The target was a bacterial type II toxin-antitoxin system toxin of the RelE/ParE family: MADRRPNYKVLPLPIVQKWATKKLSTAQLREGIKLVRQLRFYPAVPDLKIERCGDGLKIDIEHSSIGQQGWLRAVFCVDEKSKTIYVVHLFWKKTNAILVADRVLADQRISALKHALTRGQKPWR

The starting binder was a nanobody (VHH) of 124 residues: QVQLQESGGGLVQAGGSLRLSCTVSGRISDLSSMGWFRQAAGKGREFVAAMLLEDDRTYHTDSVKGRFTISKDSAKNTMYLQMNSLKPEDTAVYYCAHSEIFFLSDEPEDYANWGQGTQVTVSS

Predicted complex (target, then binder):
Amino acid sequence: MADRRPNYKVLPLPIVQKWATKKLSTAQLREGIKLVRQLRFYPAVPDLKIERCGDGLKIDIEHSSIGQQGWLRAVFCVDEKSKTIYVVHLFWKKTNAILVADRVLADQRISALKHALTRGQKPWR
Amino acid sequence: QVQLQESGGGLVQAGGSLRLSCTVSGRISDLSSMGWFRQAAGKGREFVAAMLLEDDRTYHTDSVKGRFTISKDSAKNTMYLQMNSLKPEDTAVYYCAHSEIFFLSDEPEDYANWGQGTQVTVSS
């Protein structure tokens, strides 16, 4: 099989990174990053179910062999200029539908991110 | 520019100990991570251990768990790998690496900056 080249750099926002280290065990953190990292190959990621989530996109991460937590959900957006996928929200999915609070938070972060990127600022420095 | 320099490798008898050092030149974010990899002759690079720079969270591959300990000294901009109870199968070139992703990754492609490597040889 030919090796694939990544199309994107994947960067969780600092607040997402802090949430993950605080809320996830070491095993969960490592398993979660493996799945989120597949987004480096976006859009050619047939094993990921990517859906709209407000102003962004989401994936559900389930059936981790470690931790057995059910579903972890990541919301992200794509910046084509920098070839960067920003993970703006990461949380445990507790219901079939996304909670309004999670959607609103993700949309707020996407808006702030887009404003920073338009001005050439890095949102996590 | 981030530059990494390993030291502390050498020849040691089975059962012995070594401490590897990785000195970092340049600025790196606390919201990032560092790791140790090794490469035995004829093999690909193998993950050994990783740590987050902002807190004390670490991860070690199963074959070294309990024997190797990754750590850092932020004042000296240096990461360490303390290797105890060394076995001949630990023989390899050891590399330190840095990633802007602060999750604990065992995949070499997640690390953007690499040292030159230091040889560790464990005799029977």
């Amino acid at each position: 099989m030919a090796d694939r080249r990544p199309n994107y750099k994947v960067l969780p926002l600092p607040i997402v990174q802090k949430w993950a280290t605080k809320k996830l065990s070491t095993a969960q953190l490592r398993e979660g990053i493996k799945l989120v990292r597949q987004l480096r190959f976006y859009p050619a990621v047939p094993d990921l179910k990517i859906e709209r989530c407000g102003d962004g996109l989401k994936i559900d991460i389930e059936h981790s062999s470690i931790g057995q937590q059910g579903w972890l959900r990541a919301v992200f957006c794509v910046d084509e200029k920098s070839k960067t996928i920003y993970v703006v929200h990461l949380f445990w999915k507790k219901t079939n539908a996304i909670l309004v609070a999670d959607r609103v938070l993700a949309d707020q972060r996407i808006s702030a991110l887009k404003h920073a990127l338009t001005r050439g600022q890095k949102p996590w420095r | 520019q981030v530059q990494l320099q390993e030291s502390g490798g050498g020849l040691v008898q089975a059962g012995g100990s070594l401490r590897l050092s990785c000195t970092v030149s340049g600025r790196i974010s606390d919201l990032s991570s560092m790791g140790w990899f090794r490469q035995a002759a004829g093999k690909g690079r193998e993950f050994v251990a990783a740590m987050l720079l902002e807190d004390d969270r670490t991860y070690h591959t199963d074959s070294v768990k309990g024997r190797f300990t990754i750590s850092k000294d932020s004042a000296k901009n240096t990461m360490y790998l303390q290797m105890n109870s060394l076995k001949p199968e630990d023989t390899a070139v050891y590399y330190c690496a840095h990633s802007e992703i602060f999750f604990l990754s065992d995949e070499p492609e997640d690390y953007a900056n690499w040292g030159q490597g230091t040889q560790v040889t464990v005799s029977s």

The site was mostly helical, spanning target residues from Pro14 to Arg37, with a strand at Val10 to Pro12 and a loop at Leu24 and Ser25. It mixed basic, neutral polar and hydrophobic side chains. All structures and binding outcomes here were computed, and none was measured experimentally. Each variant was compared with its parent, the best design up to that point. Residues were numbered sequentially along each chain, not by an antibody scheme.

## Variant 1: Y59V, D110S

After Y59V in CDR2 and D110S in CDR3, predicted binding deteriorated. The swaps removed an aromatic ring and a negative charge, but neither the starting design nor the variant could be placed reliably on the target, so no contact explained the loss.

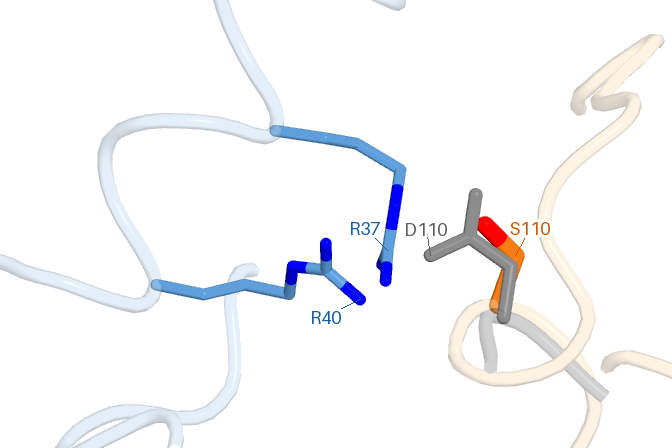
D110S is shown near target Arg37 and Arg40, with the old side chain gray, the new one orange and target residues blue. These views use one predicted model apiece and draw its polar contacts as dashes; only those that persist from model to model count as bonds in the text.

## Variant 2: D110Y

For D110Y alone, the computed result was a loss relative to the parent. A bulky aromatic replaced a small CDR3 acid. Losing negative charge might have been unfavorable against a basic site, but the binding geometry remained uncertain.

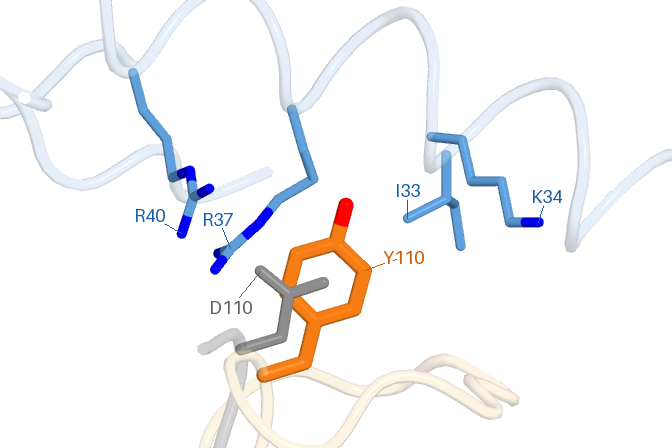
D110Y is shown with target Ile33, Lys34, Arg37 and Arg40.

## Variant 3: R57L, E100Q, D106Q

The predicted change in binding for R57L in CDR2, with E100Q and D106Q in CDR3, was a decrease. All three swaps removed charges. Without a dependable model of the complex, no interaction could be held responsible.

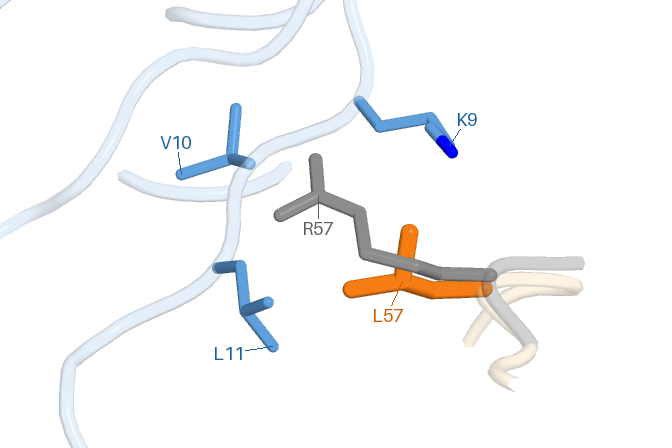
R57L is shown with target Lys9, Val10 and Leu11, the parent overlaid on the variant's pose.

## Variant 4: L52R, Y59S, F102T

According to the prediction, L52R and Y59S in CDR2, with F102T in CDR3, made the binder worse at holding the target. Each traded a hydrophobic or aromatic side chain for a more polar one, possibly removing useful packing surface, although the binder's placement was still unresolved.

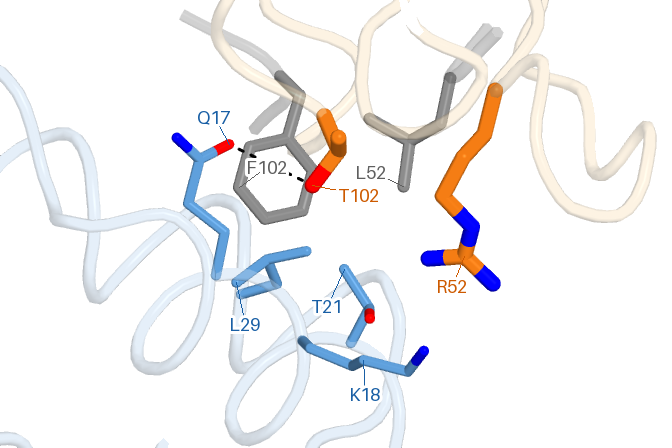
F102T and L52R are shown with target Gln17, Lys18, Thr21 and Leu29.

## Variant 5: L31D

After L31D in CDR1, modelled binding improved, and the swap was carried forward. The binder now adopted a credible pose, in which Asp31 lay against target Lys18 and formed a salt bridge with it. This charge pairing, unavailable to leucine, plausibly helped to orient the nanobody.

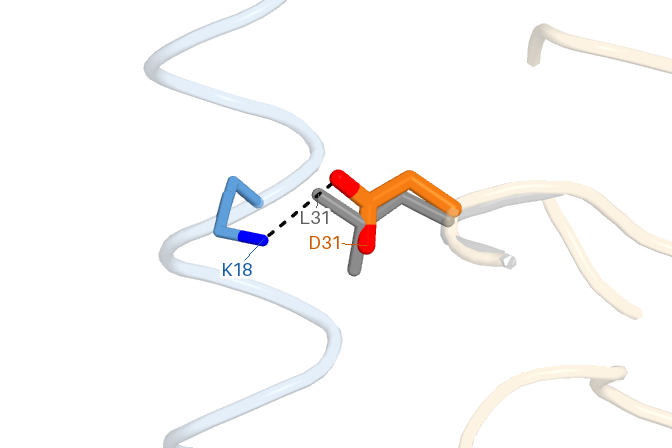
L31D is shown with target Lys18, the parent overlaid on the variant's pose.

## Variant 6: Y59P

For Y59P, the predicted result was a large loss. Binder Tyr59 had rested against target Arg30 and hydrogen-bonded to it, whereas the proline variant had no well-defined binding mode. Besides removing that side chain, proline may have distorted CDR2, since it restricts the backbone and lacks an amide hydrogen.

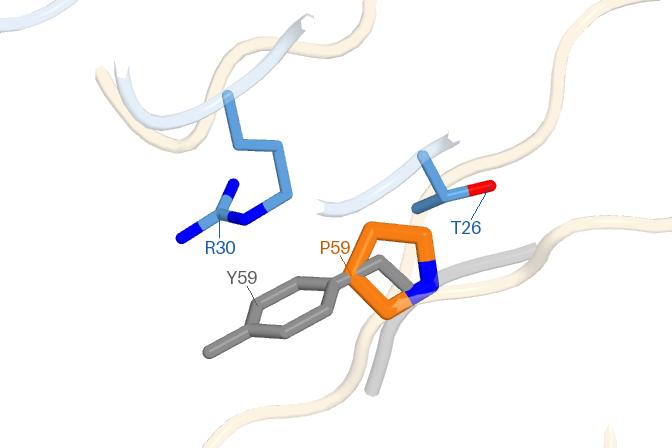
Y59P is shown with target Thr26 and Arg30, the variant overlaid on the parent's pose.

## Variant 7: F103P

F103P in CDR3 brought an increase in computed binding and was retained. Pro103 kept the phenylalanine's contacts with target Gln17 and Thr21 and also reached Leu29, while binder Asp31 gained a backbone hydrogen bond to target Gln17. The compact, rigid ring may have held the loop in a shape suited to the site.

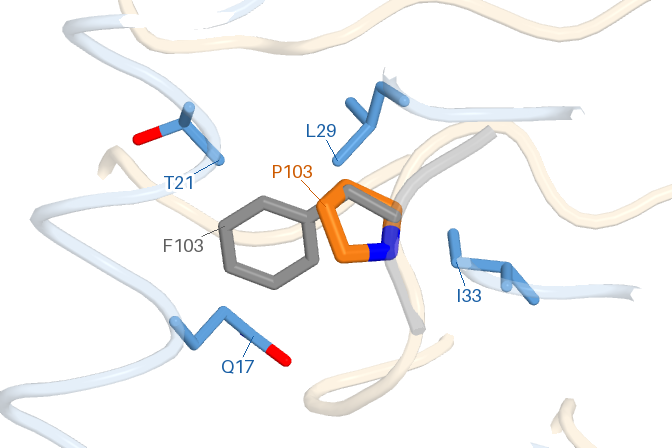
F103P is shown with target Gln17, Thr21, Leu29 and Ile33.

## Variant 8: L52Y, Y59Q

In the prediction, L52Y with Y59Q weakened the binder's hold. Tyr52 touched target Thr21, as leucine had, while Gln59 kept target Thr26 but lost Arg30. The backbone hydrogen bonds from binder Asp31 and Phe102 to target Gln17 disappeared, as did the contact of binder Ile101 with target Pro12. These losses apparently outweighed the gains, which included a salt bridge from binder Glu54 to target Lys22.

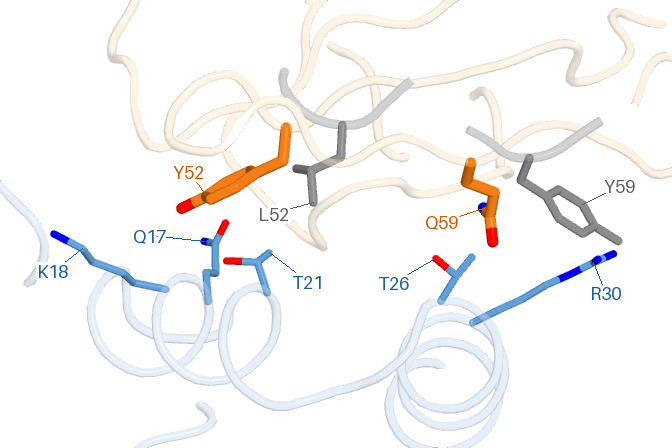
Y59Q and L52Y are shown with target Gln17, Lys18, Thr21, Thr26 and Arg30.

## Variant 9: E109L

After E109L in CDR3, predicted binding remained comparable, and the parent was kept. Glu109 had formed salt bridges with target Arg37 and Arg40, whereas leucine only grazed Arg40. Binder Phe102 also lost contact with Arg37. Those bridges seemingly contributed little net benefit, as is common for ion pairs competing with water.

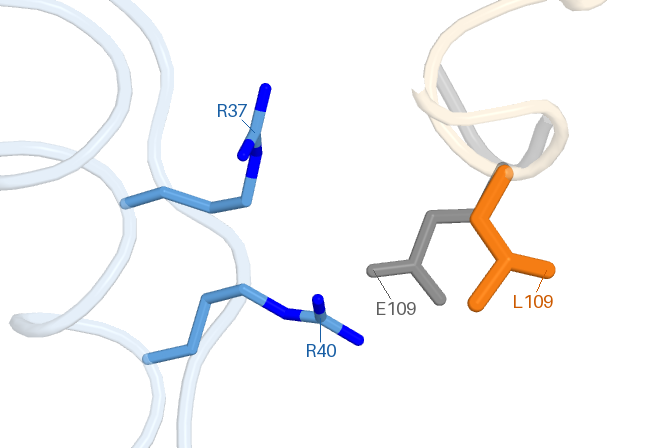
E109L is shown with target Arg37 and Arg40.

## Variant 10: D106E

For D106E, the computed result was parity with the parent, which stayed in place. The longer acid preserved the salt bridge to target Arg30 and added packing against it, without evident benefit in this background.

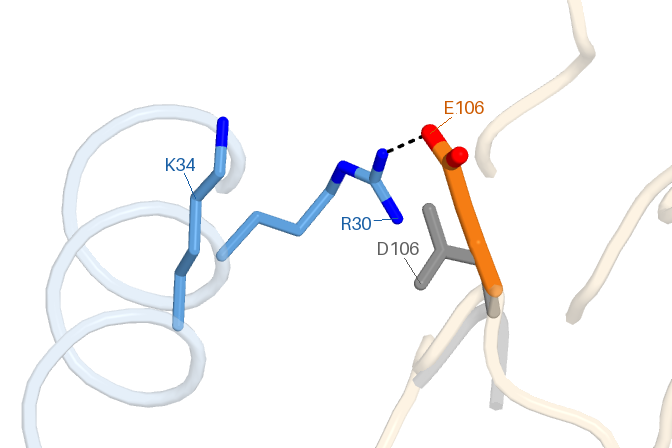
D106E is shown with target Arg30 and Lys34.

## Variant 11: Y59F

Y59F produced essentially no change in predicted binding and was not adopted. The ring still lay against target Arg30 but lost the hydrogen bond to it and the contact with Thr26. The hydroxyl appeared dispensable, although a new salt bridge between binder Glu54 and target Lys22 may have compensated.

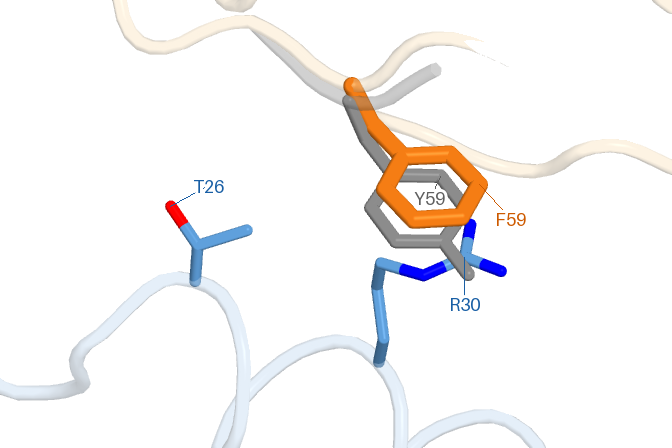
Y59F is shown with target Thr26 and Arg30.

## Variant 12: L52Y, D55N, E107Q

According to the prediction, L52Y, D55N and E107Q made the binder better at holding the target, and all three were carried forward. Tyr52 covered target Gln17, Lys18 and Thr21, where leucine had met only Thr21. Nearby in CDR2, Asn55 hydrogen-bonded to Thr21, whereas aspartate had lacked a stable partner. In CDR3, Gln107 stayed against target Arg37.

Binder Asp31, Glu54 and Arg57 gained packing with target Pro14, Lys18 and Thr21, respectively, although binder Asp31 and Phe102 lost their backbone hydrogen bonds to Gln17. Broader coverage of this helix was a plausible cause of the gain, but no single swap could be credited.

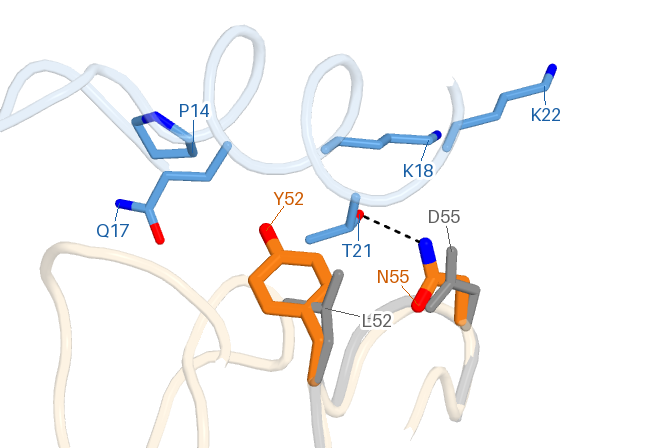
L52Y and D55N are shown with target Pro14, Gln17, Lys18, Thr21 and Lys22, the parent overlaid on the variant's pose.

## Variant 13: Y52W, R57Q, S105G

After Y52W, R57Q and S105G, modelled binding deteriorated sharply. Trp52 hydrogen-bonded to target Thr21 but no longer covered Gln17 or Lys18. Gln57 kept a hydrogen bond to target Thr26 but lacked arginine's bonds to the backbone of Thr21 and Leu24. Gly105 gave up a marginal contact with target Arg37, and binder Asn55 lost its bond to Thr21. Disruption around CDR2 probably outweighed the new contacts made by CDR3.

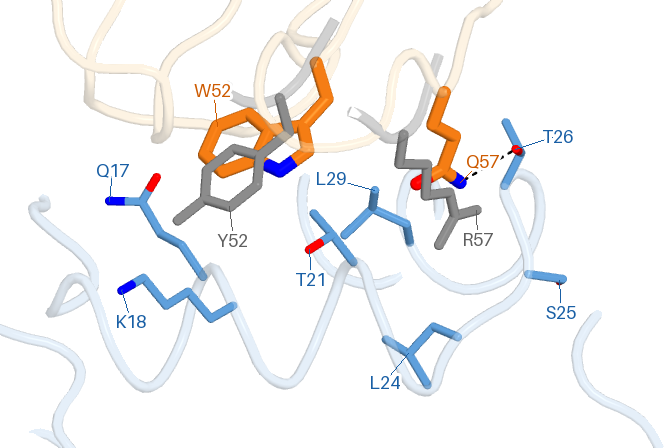
R57Q and Y52W are shown with target Gln17, Lys18, Thr21, Leu24 and Thr26.

## Variant 14: Y52Q, L104M

For Y52Q with L104M, the predicted result was a large loss. In the parent, Tyr52 had spanned target Gln17, Lys18 and Thr21, and Leu104 in CDR3 had met target Leu29. The variant could not be positioned with confidence. Its more flexible side chains may have packed less well, but their effects were not separable.

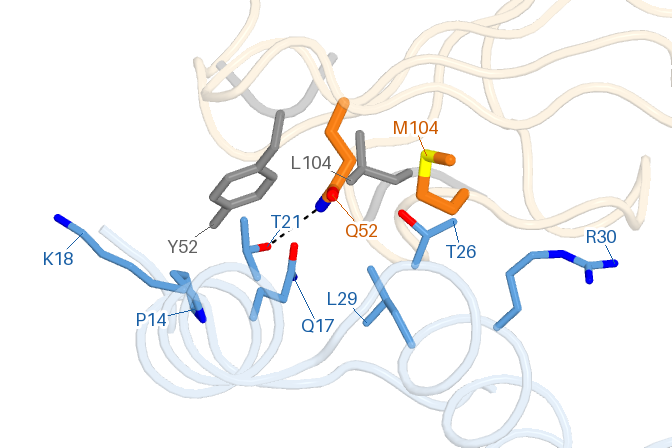
Y52Q and L104M are shown with target Gln17, Lys18, Thr21, Leu29 and Arg30.

## Variant 15: E100N, L104Y

E100N with L104Y brought a steep decrease in computed binding. Asn100 only brushed target Gln17, to which Glu100 had made a backbone hydrogen bond. Tyr104 kept target Leu29, added Arg30 and Ile33, and hydrogen-bonded to Arg30, yet binder Tyr52 lost Gln17 and Lys18. The larger ring may have gained local contacts at the expense of the overall fit, although E100N could also have been responsible.

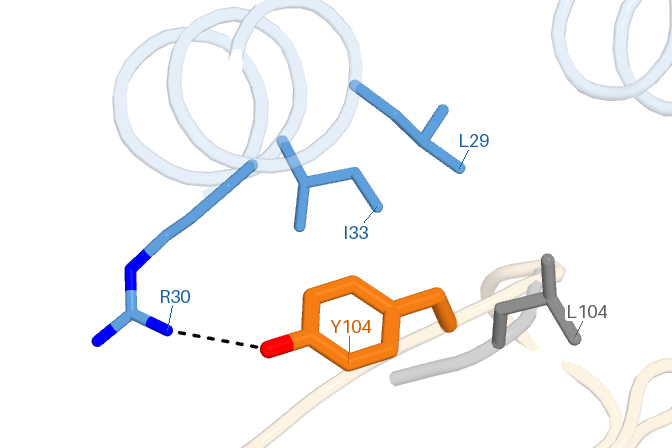
L104Y is shown with target Leu29, Arg30 and Ile33.

## Variant 16: Y59Q, D106E

In the prediction, Y59Q with D106E strengthened the binder's hold, and this variant became the parent. Gln59 kept target Thr26 but relinquished Arg30. Glu106 packed against that arginine and formed a salt bridge, where the parent's Asp106 had scarcely reached it. Binder Arg57 lost its hydrogen bond to Thr26.

Target Arg30 thus passed from CDR2 to CDR3. Neither swap had belonged to an improved variant before, suggesting that the benefit depended on their pairing or on the changes inherited from variant 12.

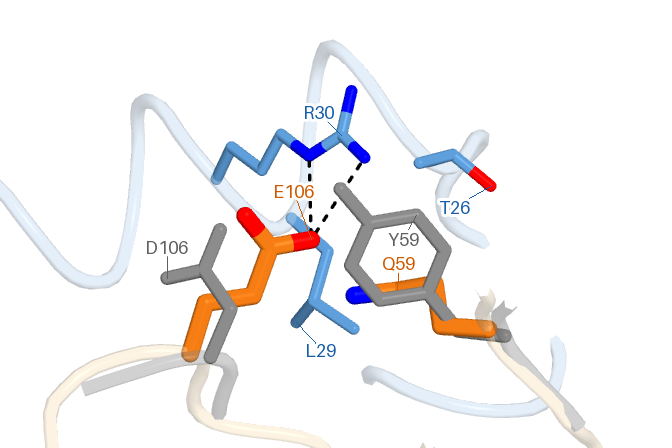
Y59Q and D106E are shown with target Thr26, Leu29 and Arg30.

## Variant 17: S105T

After S105T, predicted binding remained comparable, and the parent was kept. Serine had lightly touched target Ile33 and Arg37, and threonine only Ile33, consistent with a peripheral position. A salt bridge gained between binder Glu109 and target Arg37 brought no evident advantage.

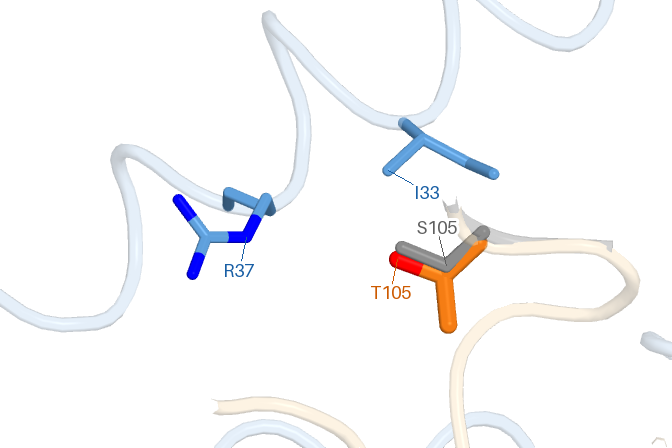
S105T is shown with target Ile33 and Arg37.

## Final design and site preferences

Variant 16 was the best design overall, carrying L31D, L52Y, D55N, Y59Q, F103P, D106E and E107Q: QVQLQESGGGLVQAGGSLRLSCTVSGRISDDSSMGWFRQAAGKGREFVAAMYLENDRTQHTDSVKGRFTISKDSAKNTMYLQMNSLKPEDTAVYYCAHSEIFPLSEQPEDYANWGQGTQVTVSS

Its predicted binding was far better than that of the starting design, and its interface was modelled with moderate confidence.

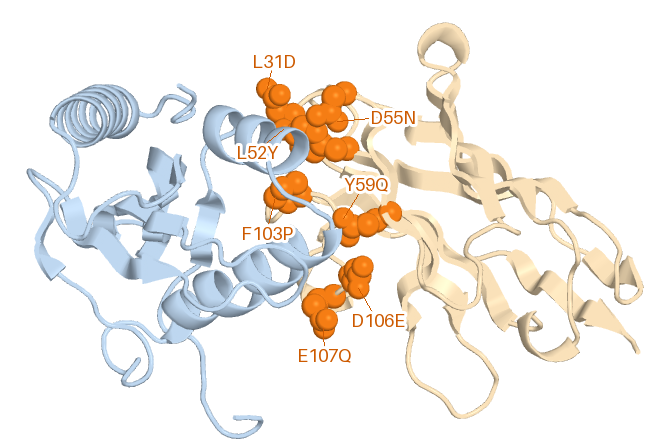
The final complex is shown with the target pale blue, the binder pale orange and side chains differing from the start as orange spheres.

The predictions favored close coverage of the target helix bearing Gln17, Lys18 and Thr21. Binder Tyr52 spanned these residues, Asn55 and Arg57 supplied hydrogen bonds around Thr21, and a compact Pro103 packed alongside. Tyrosine's value appeared to depend on context, since L52Y and Y59Q fared worse together in an earlier parent yet both entered the final design.

The favored design met the target's hydrophobic surface with nonpolar CDR3 residues: Ile101 on Leu11, Leu104 on Leu29, and Phe102 among Val10, Pro12, Ile33 and Val36. None of these three was varied alone. Acids faced the basic residues, with binder Glu54, Glu106 and Asp110 pairing with target Lys18, Arg30 and Arg37, respectively. Aspartate was also preferred to leucine at binder position 31, although it finally rested against target Pro14.

The predictions disfavored proline at binder position 59 and tyrosine at 110, along with combinations that replaced Tyr52, Arg57, Phe102 or Leu104. They tolerated the swaps tried at 105 and 109, and did not reward extra CDR3 contacts when CDR2 lost its coverage of the helix.